# Nanobody design against a polymerase nucleotidyl transferase domain-containing protein

Target, from unclassified Deltaproteobacteria (possibly one domain of the protein): MAPTKIRKIVEKFKVGLRKAGFPPVRVYLFGSHARNEARRDSDIDICLVSREFKRHKERYRSEAVYIAFRTDPSIQLVLADPEEFKSNRLSPLFSRIRKEAIAA

Starting nanobody (VHH), numbered sequentially along the chain: QVQLQESGGGLVQAGGSLRLSCAASGSVSDPDVLGWYRQAPGKEREFVAGIRNKDITSYADSVKGRFTISRDNDTVYLQMNSLKPEDTAVYYCAAMRPEGETPYLTEVYWGQGTQVTVSS

Here is the predicted structure of the unmutated complex.
Amino acid sequence: MAPTKIRKIVEKFKVGLRKAGFPPVRVYLFGSHARNEARRDSDIDICLVSREFKRHKERYRSEAVYIAFRTDPSIQLVLADPEEFKSNRLSPLFSRIRKEAIAA
Amino acid sequence: QVQLQESGGGLVQAGGSLRLSCAASGSVSDPDVLGWYRQAPGKEREFVAGIRNKDITSYADSVKGRFTISRDNDTVYLQMNSLKPEDTAVYYCAAMRPEGETPYLTEVYWGQGTQVTVSS
């Protein structure tokens, strides 16, 4: 279970995405916070999944990074379209995310 | 590997101005976002201003109209006018960019901080 502080940060980030006009995204917490192994200085690893990331991923990444930056600087982002998210071919990263991620 | 170097801090009287700058060097090139956070004694580090690309800016409500962020290549500036004692803090430069060969990740780099002290 993620601490209350982390949940508040993730919610603030999701609000920021909506205010910026982001398309609907699935939001997953992964990494040490999802494994309950986080330390005080651990990154907040967030994966965003949307069909819209197929066409304009770099624009959406740039916007999301900016929103993350002003929300909490510990946020690190991974953006994927649904096919990338389910694929075992692209990298071990997505296999790890799928195994440990908590829907947020 | 990545170095951010702040400069321009110092002591100034209330109502005065300072201009902070931050140069990125090493492996940080063309960061997606550059900006400033600050931390006063006994308080949490707080967002001050950020710039995406060269022209998309955001400011904390407490500094709007008084502070201006700008960027020239890999150098970011914070012009601070009409300074108040409550602006006293260590100011940190920050940069975010995609990490190396993994285009799906971002990484945040921090400077070491520069002290700004505003006397009344």
């Amino acid at each position: 279970m993620a601490p209350t502080k982390i949940r508040k940060i993730v919610e603030k980030f999701k609000v920021g995405l909506r205010k910026a006009g982001f398309p609907p995204v699935r939001v997953y917490l992964f990494g040490s916070h999802a494994r309950n192994e986080a330390r005080r200085d651990s990154d907040i690893d967030i994966c965003l999944v949307s069909r819209e990331f197929k066409r304009h991923k770099e624009r959406y990444r740039s916007e999301a990074v900016y929103i993350a930056f002003r929300t909490d600087p510990s946020i690190q982002l991974v953006l994927a379209d649904p096919e990338e998210f389910k694929s075992n071919r692209l990298s071990p990263l997505f296999s790890r995310i799928r195994k440990e991620a908590i829907a947020a | 590997q990545v170095q951010l170097q702040e400069s321009g801090g110092g002591l100034v009287q209330a109502g005065g101005s300072l201009r902070l700058s931050c140069a990125a060097s090493g492996s940080v090139s063309d960061p997606d976002v550059l900006g400033w956070y600050r931390q006063a004694p006994g308080k949490e580090r707080e967002f001050v201003a950020g710039i995406r690309n060269k022209d998309i800016t955001s400011y904390a409500d407490s500094v709007k109209g008084r502070f201006t962020i700008s960027r020239d290549n890999d150098t970011v500036y914070l012009q601070m006018n009409s300074l108040k004692p409550e602006d006293t803090a260590v100011y940190y430069c920050a940069a975010m960019r995609p990490e190396g060969e993994t285009p799906y990740l971002t990484e945040v780099y921090w400077g070491q901080g520069t002290q700004v002290t505003v006397s009344s």

All structures and binding effects described here were computed, not measured.

## CDR3 and the neighboring loops

Step 1 introduced Y104N in CDR3. The starting nanobody had no reliably modelled position on the target, so Tyr104 had no known partners. Predicted binding was unchanged. The variant could not be placed either, and the starting sequence remained the current lead.

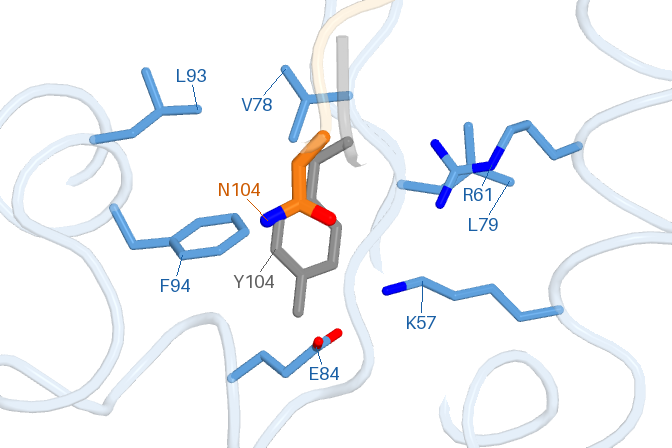
Y104N with target Lys57, Leu79, Glu84 and Phe94; in close-ups the old side chain is gray, the new one orange and target residues blue. These views use one predicted model apiece and draw its polar contacts as dashes; a bond that most other predictions lack is treated as absent in the text.

Step 2 combined V33S in CDR1, R52W in CDR2, and Y104D and T106E in CDR3, all at positions without assignable contacts. The set was predicted to impair binding and was dropped. Its placement was also uncertain, so no contacts explain the decline.

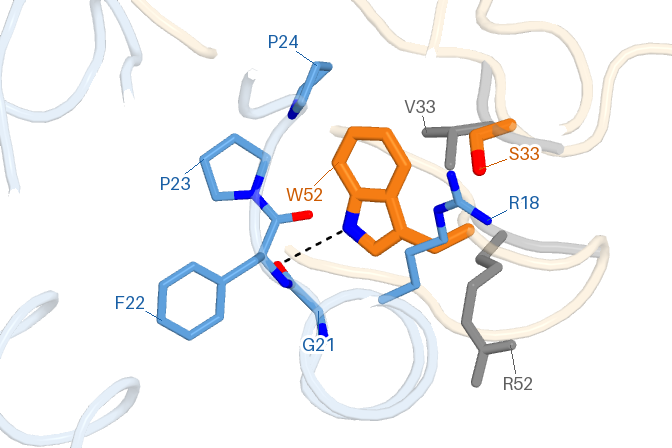
R52W and V33S with target Arg18, Phe22 and Pro23, the old binder laid onto the new pose.

Step 3 tried V108P in CDR3, where valine had no established partner. Proline was predicted to be neutral and was not kept. The nanobody still lacked a dependable pose.

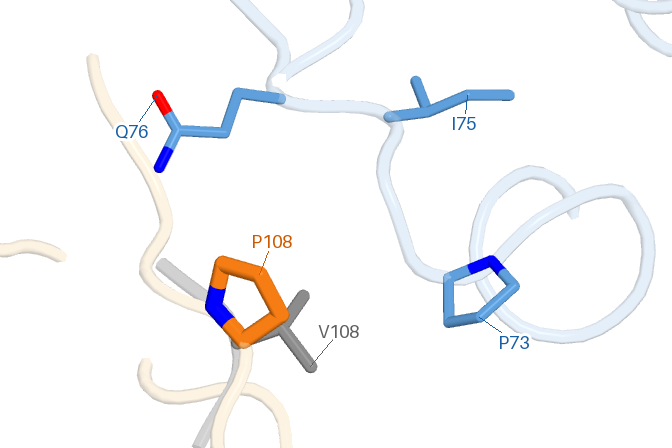
V108P with target Pro73, Ile75 and Gln76.

Step 4 changed the same valine with V108R. Predicted binding was improved, and this variant became the current lead. The nanobody now had a defined pose, in which Arg108 formed a salt bridge with target Asp43, hydrogen-bonded to the backbone of Pro73, Ser74 and Ile75, and lay against Pro73 and Ser74. Arginine can donate several hydrogen bonds from the end of a long side chain, which probably anchored CDR3 as valine and proline could not.

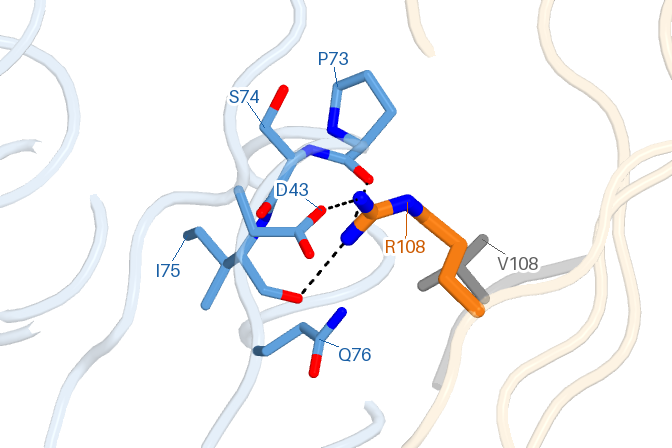
V108R with target Asp43, Pro73, Ser74 and Ile75.

## The helix around target Phe69 and the strand around Val78

Step 5 made G35Y in CDR1, where glycine grazed target Phe69. The mutation was predicted to be strongly deleterious and was rejected. The model lost its defined pose. Glycine probably leaves room for Phe69 that a tyrosine ring would occupy.

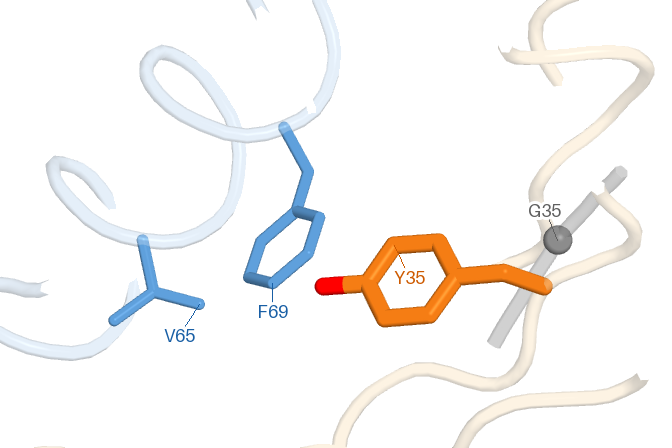
G35Y with target Val65 and Phe69.

Step 6 paired I51L in CDR2 with L105S in CDR3. Ile51 lightly touched target Tyr66, while Leu105 rested against Val78 and Leu93. The pair came out behind in the prediction and was dropped. Leu51 kept the light contact, but Ser105 only brushed target Leu77. Hydrogen bonds from binder Thr57 to Tyr66 and from Thr106 to the Leu77 backbone disappeared. Lost nonpolar contact at 105 is a plausible cause, though neither mutation was tested alone.

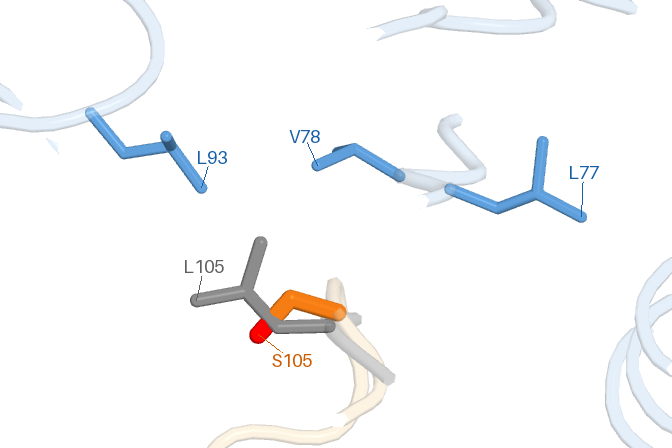
L105S with target Leu77, Val78 and Leu93.

Step 7 combined V33L, G50F, M96V and R108E. Binder Val33 and Met96 lay against target Val65 and Phe69, with Val33 also meeting Tyr66. The Gly50 backbone hydrogen-bonded to Tyr66, and Arg108 held Asp43 and the backbone around Pro73. Predicted binding was sharply reduced, so the current lead stood. No reliable pose remained. Glutamate could repel Asp43 and cannot donate arginine's hydrogen bonds, while phenylalanine might crowd Tyr66, but these effects cannot be separated.

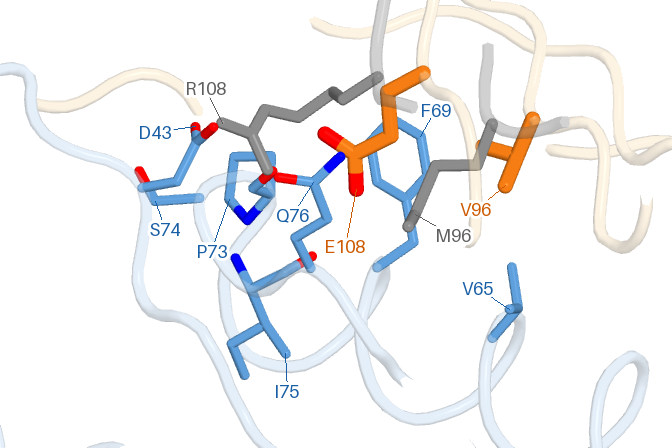
R108E and M96V with target Asp43, Val65, Phe69 and Pro73.

Step 8 made T57I, S58R, A95V and R108Q. The backbones of CDR2 Thr57 and Ser58 hydrogen-bonded to target Tyr66, CDR3 Ala95 grazed Phe69, and Arg108 reached Asp43 and the Pro73 loop. The combination was predicted to be very harmful and was discarded. The model could no longer settle on a pose. Losing arginine's charge and reach may have contributed, as may the added bulk elsewhere.

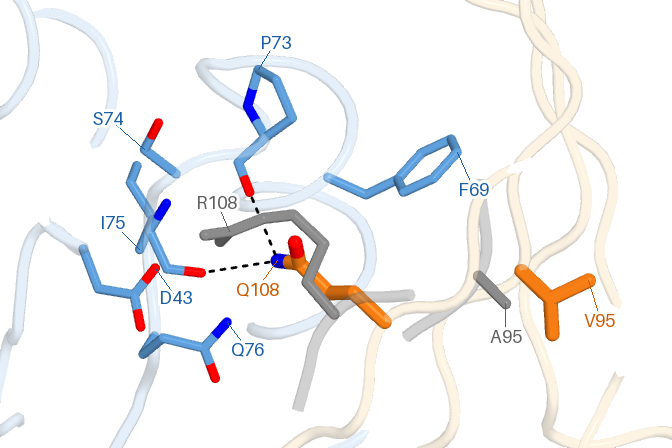
R108Q and A95V with target Asp43, Phe69 and Pro73.

Step 9 brought Y104N and L105R together. In the current lead, Tyr104 contacted target Lys57, Glu84 and Phe94 and hydrogen-bonded to Glu84, while Leu105 met Val78 and Leu93. The pair came out far ahead in the prediction and became the current lead.

Asn104 retained the Glu84 bond and Phe94 contact, and added hydrogen bonds to the target Leu79 backbone, including one from its own backbone. Arg105 still lay against Val78 and Leu93, as its long aliphatic stem allows. Closer pairing with the target strand may explain the gain, but neither mutation can take sole credit. Y104N had been tested alone only in the unanchored starting design.

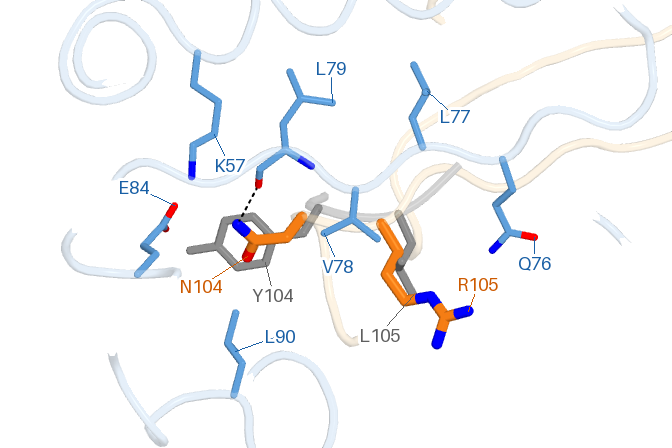
Y104N and L105R with target Val78, Leu79 and Glu84.

Step 10 tested V33I and T57D. Binder Val33 contacted target Tyr66 and Phe69, and the Thr57 backbone hydrogen-bonded to Tyr66. These mutations were predicted to impair binding and were not retained. Ile33 additionally reached Val65, but Asp57 only skimmed Tyr66. Binder Asp32 lost its salt bridge to Arg61 and its Val65 contact, and Arg52 lost its bond to Ser62. The pair may have disturbed how CDR1 and CDR2 sat along the helix.

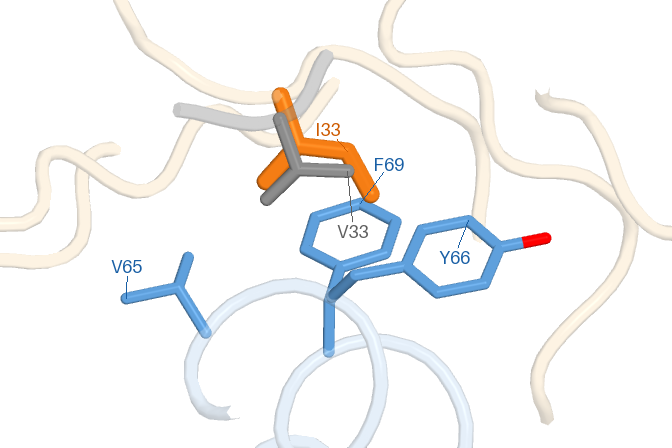
V33I with target Val65, Tyr66 and Phe69.

Step 11 combined V33L, G35F, A95M and T102Y. Val33 rested on target Tyr66 and Phe69, Gly35 and Ala95 grazed Phe69, and CDR3 Thr102 brushed Leu93. Predicted binding was greatly reduced, and the set was rejected.

The nanobody shifted on the target. Leu33 met Val65 and Tyr66, Phe35 met Tyr66 and Phe69, Tyr102 lay against Leu93, and Met95 had no stable partner. Binder Arg105 gained a salt bridge to Asp43, while Asp32 lost its contacts with the helix. As with G35Y, extra bulk near Phe69 probably interfered with seating, despite the new contacts.

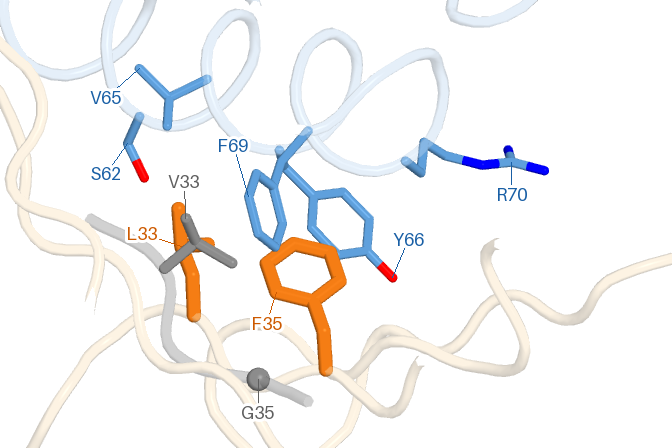
V33L and G35F with target Val65, Tyr66 and Phe69.

## CDR3 along the target strand and helix

Step 12 made R105D alone, replacing the arginine that lay against target Val78 and Leu93. The charge reversal was predicted to be severely deleterious and was dropped. Asp105 had no lasting contact, and binder Arg52 lost a salt bridge with Glu63, although Arg108 regained one with Asp43. Aspartate is probably too short and polar to cover this surface, much like serine in step 6, and nearby target Asp45 may repel it.

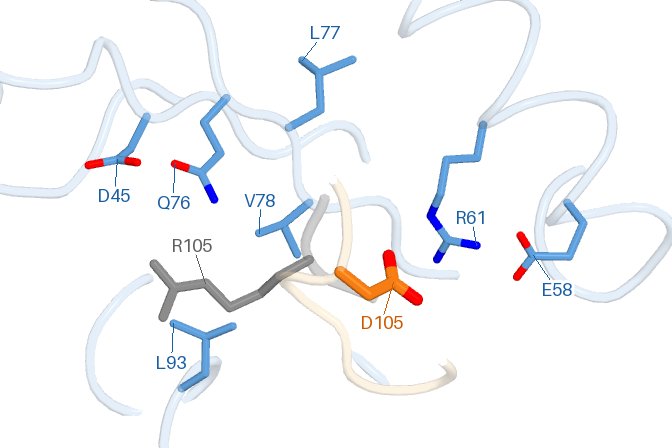
R105D with target Asp45, Val78 and Leu93.

Step 13 tried P98A in CDR3, where proline contacted target Arg61. The mutation was predicted to be harmless but offered no advantage, so the current lead stayed. Ala98 lightly touched Arg61, Val65 and Leu79. Binder Thr106 gained contacts with Gln76 and Leu77, and Arg108 bonded to the Ala68 backbone, while Asp32 lost its helix contacts. These changes may have offset one another, and the proline ring seemed dispensable.

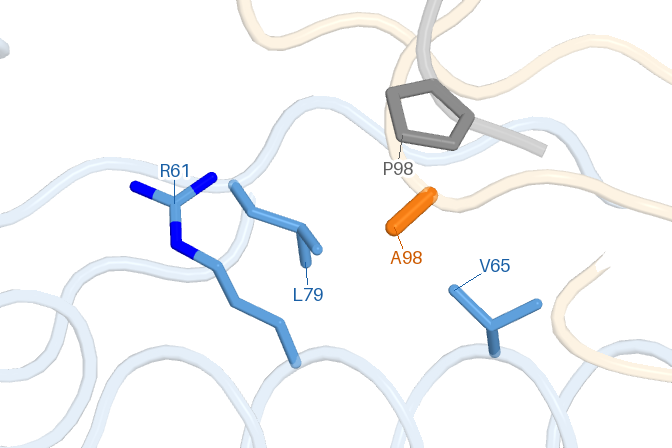
P98A with target Arg61, Val65 and Leu79.

Step 14 combined L34I, G35K, I51L and A94L. Binder Leu34 and Gly35 grazed target Phe69, Ala94 sat against it, and Ile51 brushed Tyr66. The variant came out far behind in the prediction and was discarded. It could not be placed with confidence. Larger side chains at 35 and 94 may have filled the space for Phe69, in line with the other substitutions of Gly35.

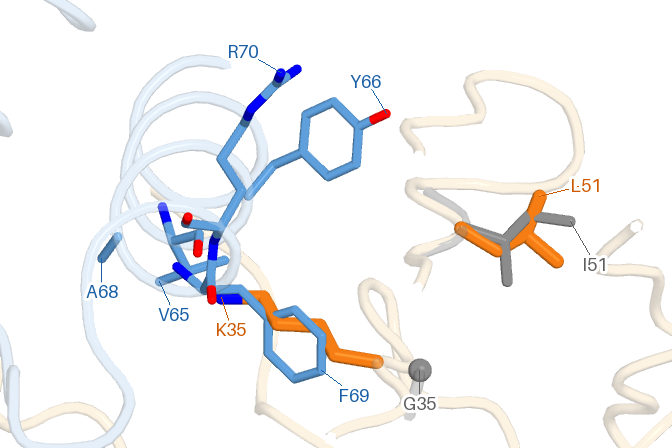
G35K and I51L with target Val65, Tyr66 and Phe69, the variant laid onto the earlier design's pose.

Step 15 made D32L, K54G, P98I and E107R. CDR1 Asp32 formed a salt bridge with target Arg61 and touched Ser62 and Val65, while Pro98 contacted Arg61. CDR2 Lys54 and CDR3 Glu107 had no persistent partners. The set was predicted to be beneficial and became the current lead.

Ile98 lay against Arg61, Val65 and Leu79. Leu32 and Gly54 made no stable contact, and Arg107 just reached Gln76. Binder Met96 gained contact with Ala68 and Thr102 with Leu90, and the Gly50 backbone bonded to Tyr66. Thr57 lost its Tyr66 bond, and Asn104 kept only its backbone pairing with Leu79. Fuller nonpolar packing by isoleucine may have outweighed the losses, though no variant isolated it.

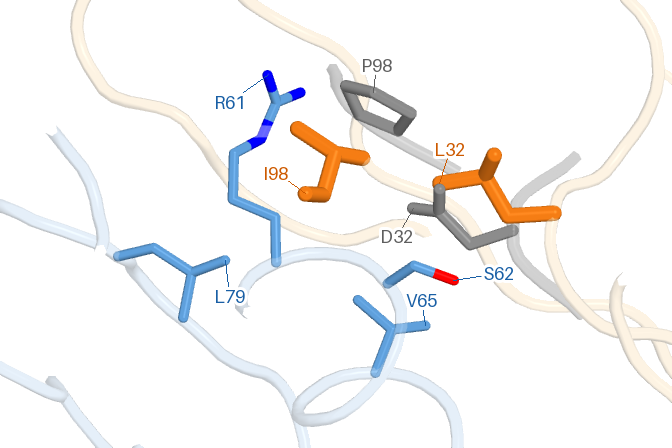
P98I and D32L with target Arg61, Ser62, Val65 and Leu79.

Step 16 tested T106V in CDR3. Thr106 hydrogen-bonded to target Gln76 and the Leu77 backbone, and also contacted Leu77 and paired with it backbone to backbone. Valine was predicted to be harmful and was not kept. Val106 preserved the backbone pairing and touched Arg61 and Val65, but lost the other hydrogen bonds. Binder Leu32 gained helix contacts, while Ile98 left Val65 and Leu79. Because valine is about the same size as threonine, the missing hydroxyl is the likely cause.

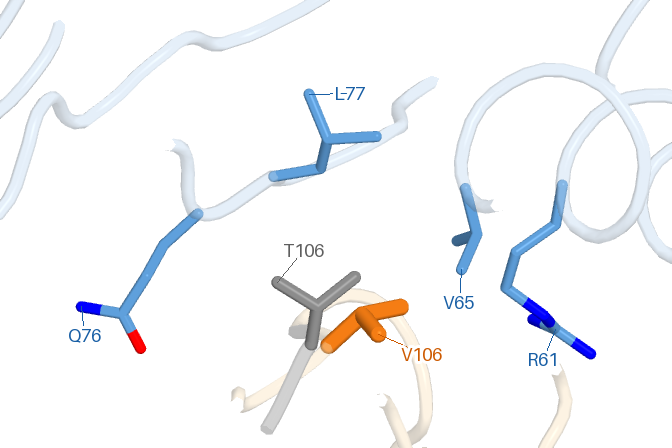
T106V with target Arg61, Val65, Gln76 and Leu77.

Step 17 paired T106V, again replacing the threonine bonded to target Gln76 and Leu77, with S58A in CDR2. Ser58 hydrogen-bonded to Arg70, touched Tyr66 and bonded to it through its backbone. Predicted binding was reduced, and the current lead was retained. Ala58 kept the Tyr66 interactions but merely touched Arg70, and Val106 behaved as before. Binder Gly50 lost its bond to Tyr66, and Arg52 its contacts with Ser62 and Glu63. T106V could account for the decline, leaving the effect of S58A uncertain.

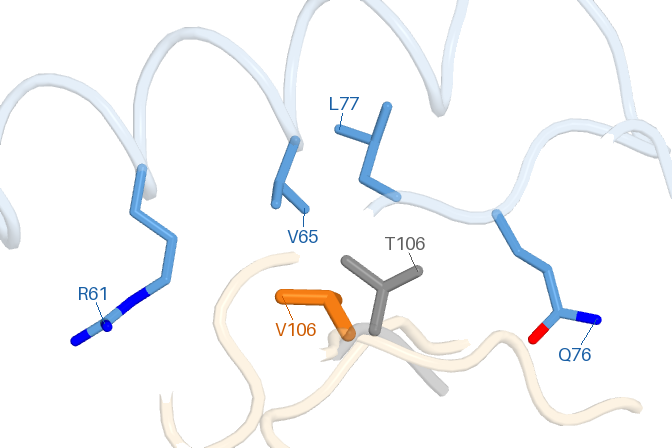
T106V with target Arg61, Val65, Gln76 and Leu77.

## The whole interface

The best design came from step 15 and carried D32L, K54G, P98I, Y104N, L105R, E107R and V108R. It came out far ahead of the start in the prediction, with a confidently modelled interface.

Final nanobody: QVQLQESGGGLVQAGGSLRLSCAASGSVSDPLVLGWYRQAPGKEREFVAGIRNGDITSYADSVKGRFTISRDNDTVYLQMNSLKPEDTAVYYCAAMRIEGETPNRTRRYWGQGTQVTVSS

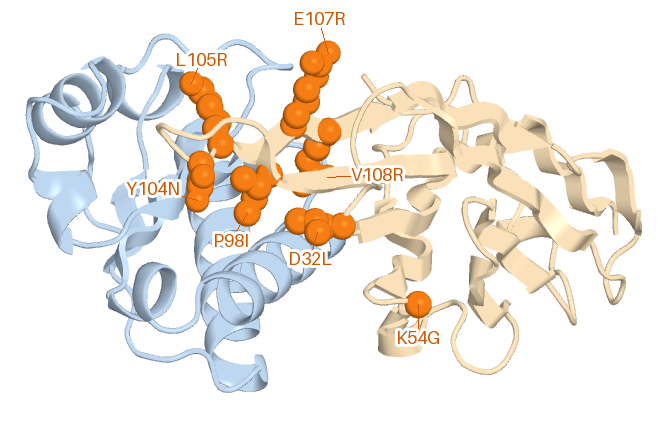
The final complex, with the target pale blue, the binder pale orange and side chains that differ from the start as orange spheres.

The predictions favor a binder that covers the target helix around Tyr66 and Phe69 while CDR3 pairs with the neighboring strand. On the helix, binder Val33, Met96 and Ile98 supplied nonpolar contact, and framework Tyr37 and Phe47 met Phe69. CDR2 offered backbone hydrogen bonds to Tyr66 from Gly50, Ile56 and Ser58, with Arg52 bonding to Ser62. Framework Glu44 added a salt bridge to target Lys5.

Along the strand, the models favor backbone pairing from binder Asn104 and Thr106 to target Leu79 and Leu77, with a hydroxyl kept at 106 and Pro103 against Val78, Leu93 and Phe94. Position 105 appears to suit a long side chain, and arginine there both covered Val78 and formed a salt bridge with Asp45. Position 108 favors arginine, which finally bonded to the backbone of target Ala68, Asp72, Pro73 and Ile75 rather than to Asp43.

The predictions argue most clearly against bulk at binder Gly35, aspartate at 105 and loss of the Thr106 hydroxyl. They also suggest keeping Gly50, Ala94 and Ala95 small and avoiding acid at 108, although those changes were seen only alongside other mutations.